A proline on a loop, flanked by a methionine and an aspartate, marked the site where a 67-residue minibinder was modelled against a copper-binding protein from Caulobacterales.

Target sequence: MKTQILAPVVAIALLASSTADAHHAFNMYDATTLSLTGTVKTWVWKNPHAMMDLVATMPDGSTQQWQIELSAPNIIGRRGWNKDSIKVGDKLPVTIHPMKDGSKYGLLMTATRPDGQVLKDKA

Starting binder: MELKLENDDYTYTVYANGDGTYTLAGRRNGESKTLTKTFSVDDDSDESFEERFRRFRESFEAWVRRR

Modelled complex:
């Protein structure tokens, strides 16, 4: 009798060892810049960082929600931002520095307001 | 809808064509040649959009290295 009851455990371990595929996906995400357009779901003007959530529709019709970090309000306020710069529901083209781990999180480089004004944060 | 992803060596663009298809495009930075592949949004693939885009980028970069 080969103790075949352990075969399911071995199969689970083999599936867990495919973490190399997740690591390979992480390595593929070496972009320094990502540009996308989404609808603002939230806008938070607070220390230590202003934040927004942006819902983007991908070309295949699926949606992604991105969390986007800005610098502190006093820093970006000197660059023309204020608490009313972004409104929930705005359709907003952004350029961000995405995380290398593939998460839906990025640091804002630029946002283009509906009136065409470009607001900037990180280079 | 358009999505653009850049690193030091490559630029990738994804755009919806308005006819139920979308196109993945790749270009080596500093070059004008762009290679594309177009997909139907309703094909029967189990592959997520993100997986499909990753595979396109991998294939493009392998092609660049071999030429």
């Amino acid at each position: 009798m080969k103790t075949q009851i352990l075969a399911p455990v071995v199969a689970i371990a083999l599936l867990a060892s495919s973490t190399a595929d997740a690591h390979h996906a992480f390595n593929m995400y070496d972009a320094t810049t990502l540009s996308l357009t989404g609808t603002v779901k939230t806008w938070v003007w607070k220390n230590p960082h202003a934040m927004m959530d942006l819902v983007a529709t991908m070309p295949d019709g699926s949606t992604q929600q991105w969390q986007i970090e800005l610098s502190a309000p006093n820093i970006i306020g000197r660059r023309g931002w204020n608490k009313d710069s972004i409104k929930v529901g705005d359709k907003l083209p952004v350029t961000i520095h995405p995380m290398k781990d593939g998460s839906k999180y990025g640091l804002l480089m630029t946002a283009t307001r509906p009136d065409g004004q470009v607001l900037k944060d990180k280079a | 809808m358009e999505l653009k992803l850049e690193n030091d060596d490559y630029t990738y663009t994804v755009y919806a064509n308005g006819d139920g298809t979308y196109t993945l495009a790749g270009r080596r930075n500093g070059e004008s040649k762009t290679l594309t592949k177009t997909f139907s949004v309703d094909d029967d693939s189990d592959e997520s959009f993100e997986e499909r885009f990753r595979r396109f980028r991998e294939s493009f970069e392998a092609w660049v290295r071999r030429r």

Nothing was measured in a lab: every structure and outcome here was computed.

The proline was the target's P59. The binder's V14, A16, Y22 and F49 gathered around it, while the binder's first strand ran alongside target residues T32 to S35, held by backbone hydrogen bonds. Each mutant was made from the best design so far, called the reference, and compared with it.

The first mutant changed Y to H at position 22, in the binder's third strand, and was expected to bind far more weakly. Tyrosine had rested against the target's P59 and D60, whereas histidine reached only P59. The binder shifted, its L3 leaving target M58 and its V41 leaving target D60, so the larger ring probably helped seat the loop.

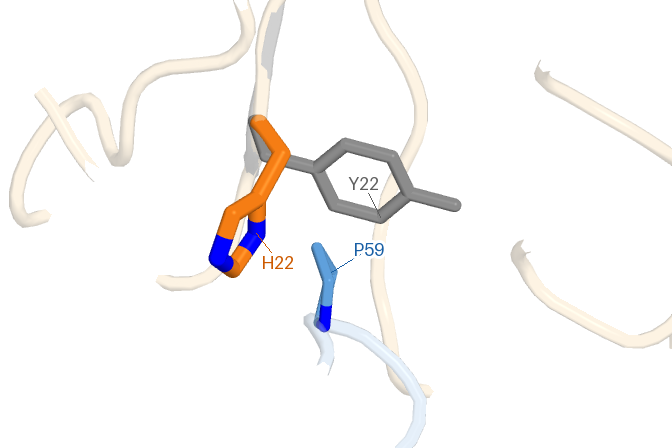
Y to H at position 22 beside target P59, with the old side chain gray, the new one orange and the target blue. Only one of the repeated predictions is pictured each time, with dashes for its possible hydrogen bonds; the text goes by what most predictions agree on, which may be fewer bonds.

The sequence containing L to V at position 3 and D to P at position 44 bound about as tightly as the reference in the prediction. In the first strand, leucine had touched the target's L34 and M58, and the shorter valine touched M58 and P59 instead. The binder's F49 slipped off that proline, and loop position 44 had no lasting target contact either way.

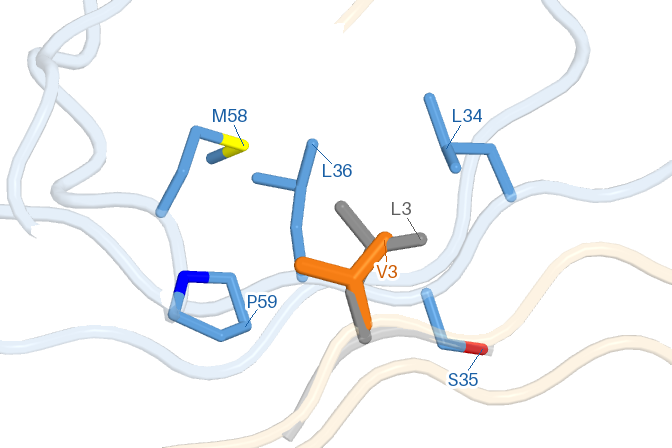
L to V at position 3, near target L34, M58 and P59.

With L to A at position 3, K to L at position 4 and R to K at position 57, predicted affinity fell steeply. No reliable binding arrangement emerged. Alanine may have been too small to replace leucine against the target's L34 and M58, but the three replacements could not be judged separately.

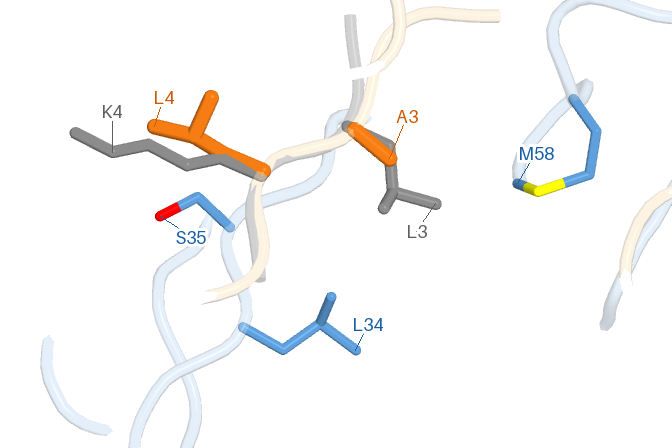
L to A at position 3 and K to L at position 4, near target L34, S35 and M58.

Carrying only D to P at position 44, the binder formed a modelled interaction that roughly matched the reference's. Neither residue engaged the target steadily, and a new contact between binder M1 and target P59 made no evident difference.

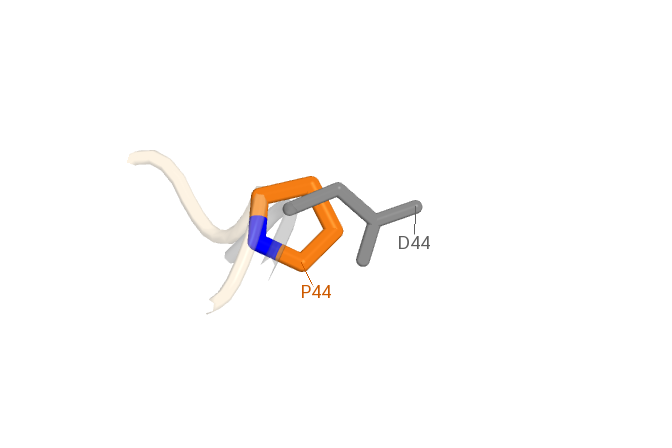
D to P at position 44, with no target residue close enough to draw.

Changing R to Y at position 57, in the helix, gave a mutant expected to bind much more weakly. It could not be placed on the target with confidence. The arginine had made no steady target contact, so the contacts left this loss unexplained.

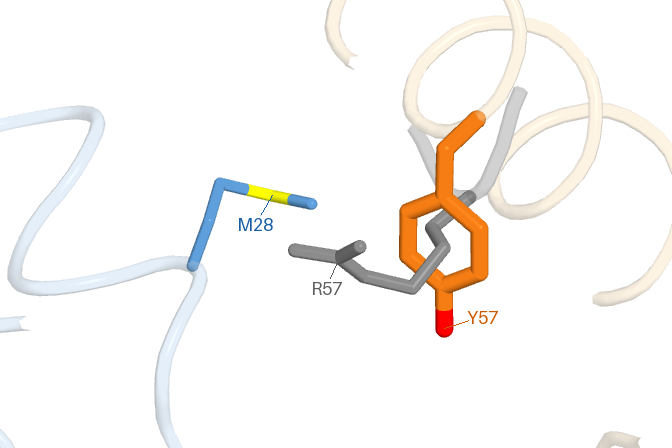
R to Y at position 57, shown with target M28.

The sequence with K to L at position 4 and F to L at position 49 was predicted to bind far more loosely, and its placement became uncertain. Binder K4 had bonded to target S35 through its backbone, which leucine could also supply, while F49 had covered the target's M58, P59 and D60. That made the lost ring a plausible cause, though neither replacement was tried alone.

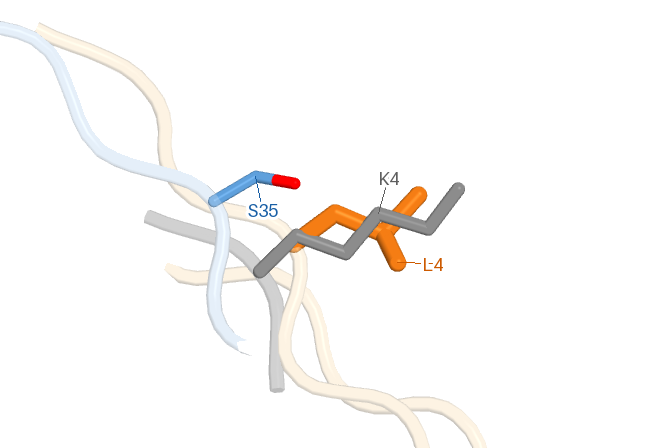
K to L at position 4, opposite target S35.

Under E to V at position 6, V to F at position 41 and D to P at position 44, computed affinity rose, and this mutant became the reference. V6 kept the backbone bond to target T33 but not the one to T32. F41 lay against the target's P59 as well as D60, and P44 stayed out of contact.

As the binder shifted, its M1 met target M58 and its F49 gained a backbone hydrogen bond to target D60, while its V14 and Y22 let go of P59 and D60 respectively. Valine suits strands and phenylalanine offers a broad face to a proline, so either could have helped.

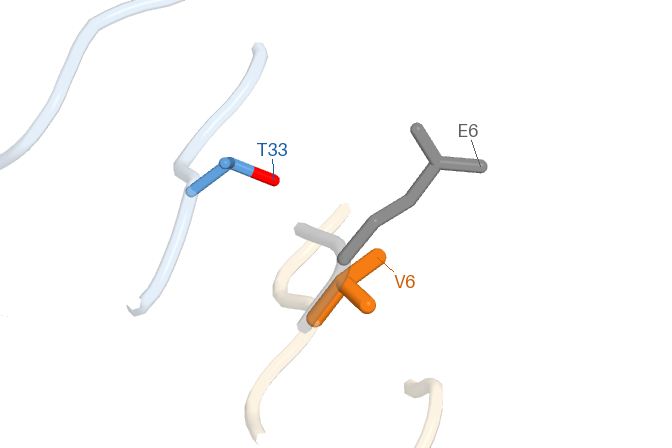
E to V at position 6, opposite target T33.

With S to E at position 59, the binder's predicted interaction was about as strong as the reference's. The modelled orientation changed, but neither serine nor glutamate at this helix position held on to the target.

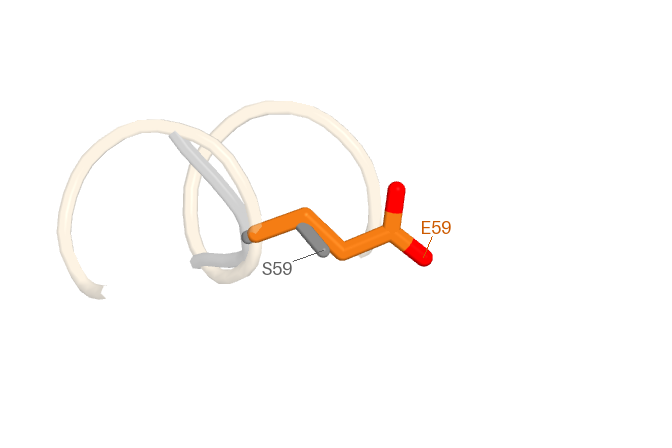
S to E at binder position 59, with no target residue in drawing range.

L to V at position 3, this time alone, was expected to weaken binding greatly. Valine again traded the target's L34 for P59 while keeping M58, and the binder sat differently. The same trade had been tolerated earlier, suggesting that its cost depended on the rest of the binder.

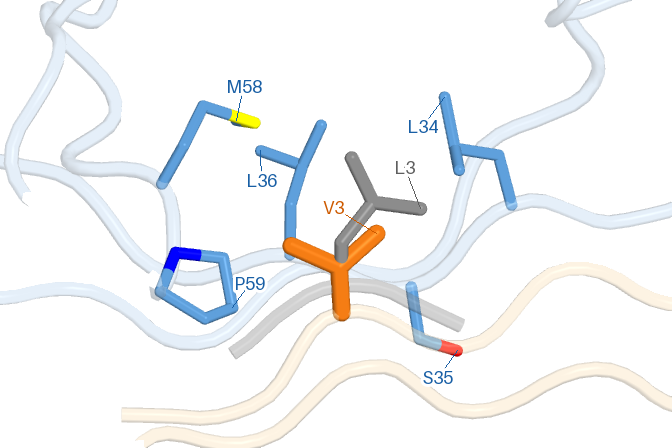
L to V at position 3, among target L34 to L36, M58 and P59.

The sequence containing E to D at position 50 bound more tightly in the prediction and became the reference. Like glutamate, aspartate reached from the helix to make a hydrogen bond with target Q64 and a salt bridge with target K104, though the binder took a different orientation. A shorter side chain may lose less freedom on binding, but the unchanged partners did not themselves explain the gain.

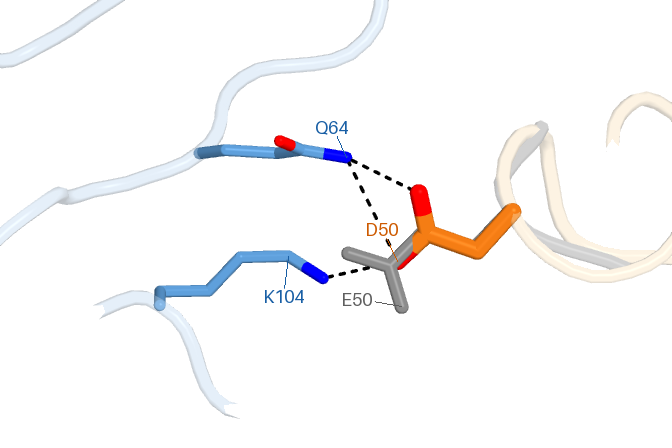
E to D at position 50, with target Q64 and K104.

Under R to W at position 55, modelled affinity dropped. The binder moved somewhat, yet neither side chain at this helix position touched the target consistently, leaving no direct explanation.

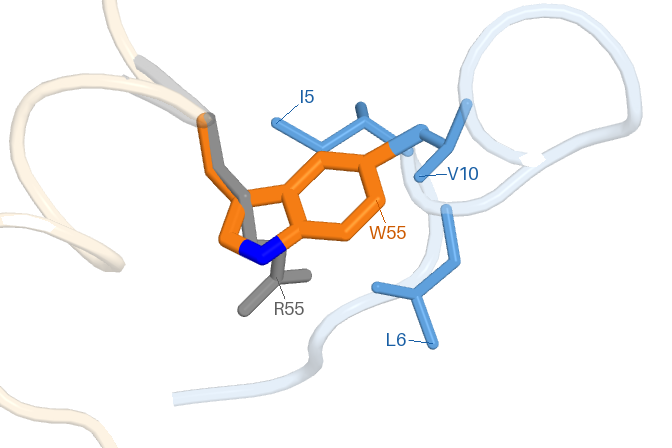
R to W at position 55, shown with target I5, L6 and V10.

Carrying L to V at position 3 and F to W at position 41, the binder formed a stronger predicted interaction, and both replacements were carried forward. Position 3 gave up the target's L34 and kept M58 and P59. Where phenylalanine had leaned on target P59 and D60, tryptophan lay against D60 and G61 and hydrogen-bonded to the P59 backbone, as its ring NH allows. Neither replacement was tried alone in this reference, so the credit belonged to the pair.

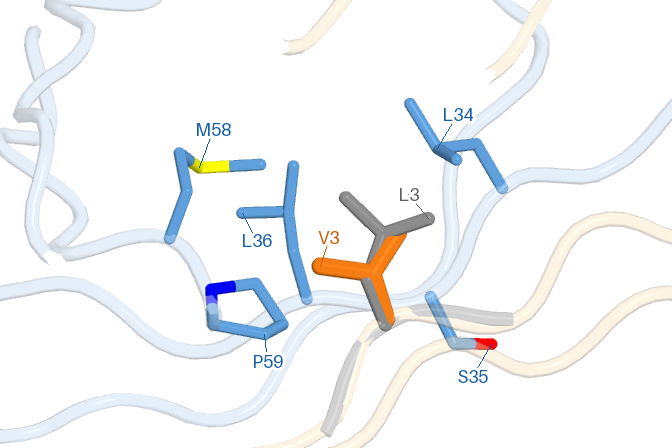
L to V at position 3, shown with target L34, M58 and P59.

A mutant combining L to M at position 5, A to L at position 16 and F to A at position 49 was expected to bind far less tightly. It found no dependable fit. L5 had touched the target's T32 and L34, and both A16 and F49 had met target P59. Crowding at 16, a hollow at 49 or a poorer fit at 5 could each have contributed.

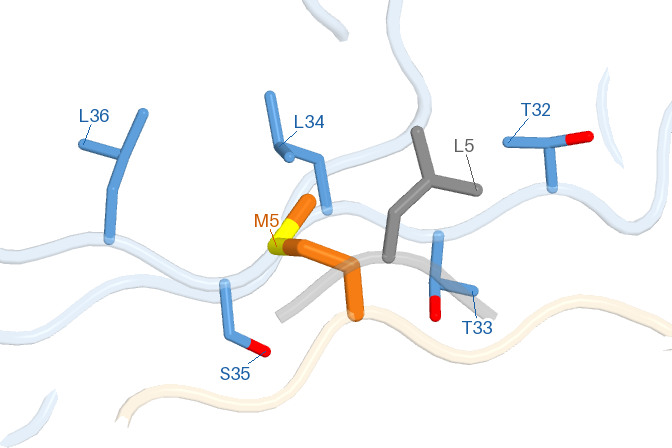
L to M at position 5, along target T32 to L36.

The sequence with V to I at position 3, V to Y at position 6 and N to S at position 7 was computed to bind much more loosely. The original residues had contacted the target's M58 and P59, T33, and T32 respectively. With so much of the first strand altered and no trustworthy arrangement to inspect, no single cause stood out.

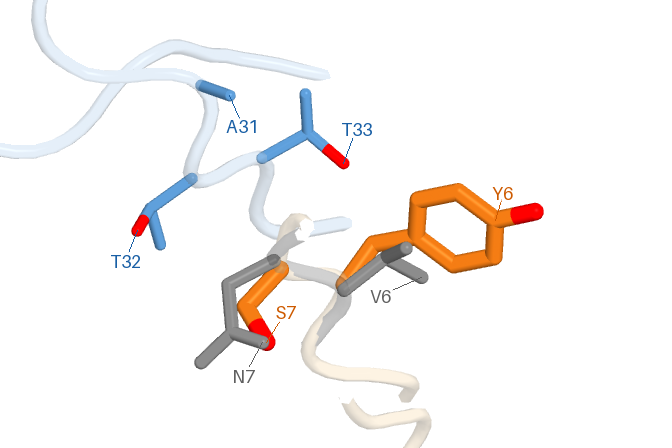
V to Y at position 6 and N to S at position 7, near target A31, T32 and T33.

Under W to N at position 41, predicted affinity hardly moved, and the reference kept its tryptophan. Asparagine touched only target D60, losing the G61 contact and the bond to the P59 backbone. Those extra interactions therefore seemed dispensable, a reason not to attribute the earlier gain to them.

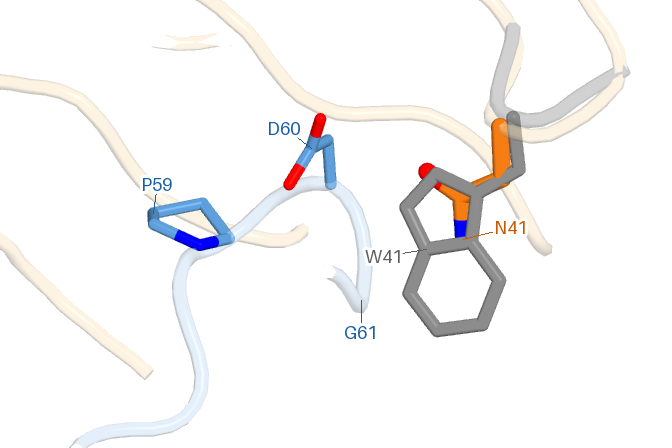
W to N at position 41, beside target P59, D60 and G61.

With L to N at position 5, the modelled interaction was far weaker than the reference's. The binder no longer had a clear place on the target. Leucine had nestled against the target's T32 and L34, and a polar amide was probably a poor substitute in that nonpolar packing.

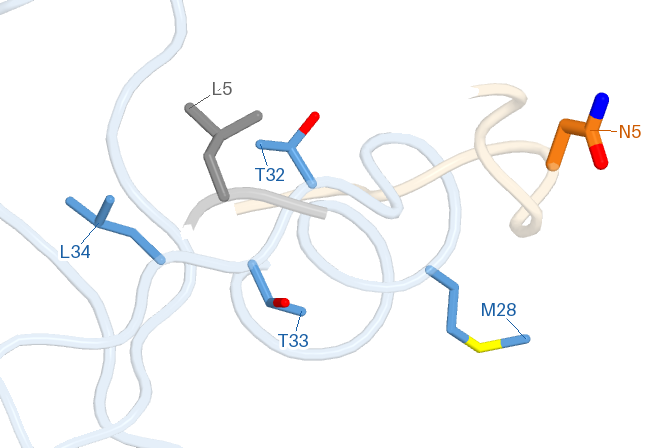
L to N at position 5, near target M28 and T32 to L34.

A to M at position 16 together with W to Y at position 41 was expected to weaken binding sharply. Both new residues touched target P59, but position 41 lost its hydrogen bond and its hold on target D60 and G61, and binder V3 came off the proline. Since asparagine had been tolerated at 41, crowding by methionine or the loss of D60 seemed likelier causes than the missing bond.

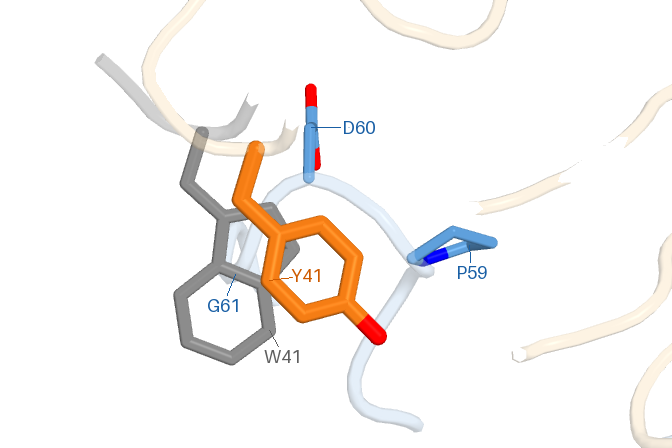
W to Y at position 41, beside target P59, D60 and G61.

The sequence containing L to G at position 5 bound far more loosely in the prediction. The binder shifted, and glycine only grazed the target's A31, T33 and L34. As with asparagine, the likely cost was leucine's packing against target T32 and L34, perhaps compounded here by a floppier strand.

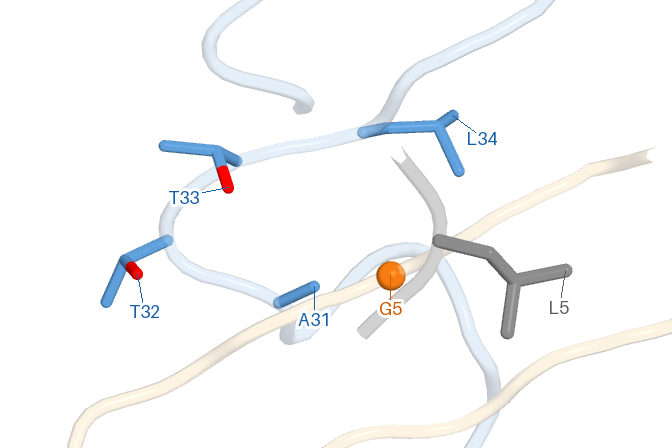
L to G at position 5, along target A31 to L34.

The best design was therefore the mutant that introduced V3 and W41 together, on top of V6, P44 and D50. Its modelled interface was confident, and it was predicted to bind far better than the starting binder.

Final binder: MEVKLVNDDYTYTVYANGDGTYTLAGRRNGESKTLTKTFSWDDPSDESFDERFRRFRESFEAWVRRR

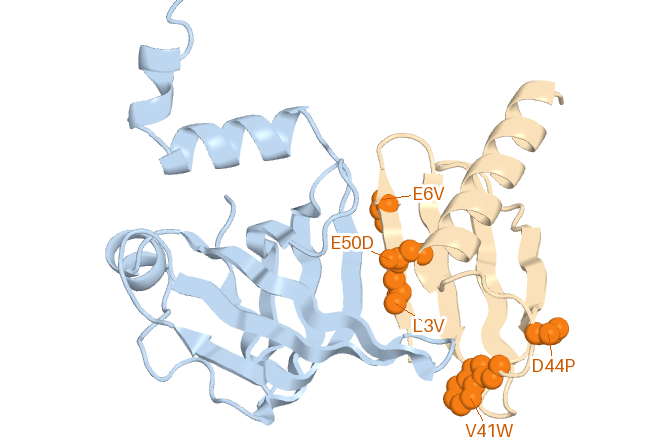
The final complex, with the target pale blue, the binder pale orange and the side chains that differ from the start as orange spheres.

For this target, the predictions favored a binder strand that paired with the target's S35 and T33 through the backbone of positions 4 and 6, with leucine at 5 against target T32 and L34. Around the target's P59 loop they favored aromatic rings at 22 and, less certainly, at 49, along with a small residue at 16, though 16 and 49 were only changed in combination. Tryptophan and asparagine served about equally at 41, both touching target D60. At 50, aspartate was preferred to glutamate opposite the target's Q64 and K104, while the choice of leucine or valine at 3 depended on context.

The predictions argued against asparagine or glycine at binder position 5, histidine at 22, and aromatic replacements for the helix arginines at 55 and 57, even though those arginines made no steady contact with the target.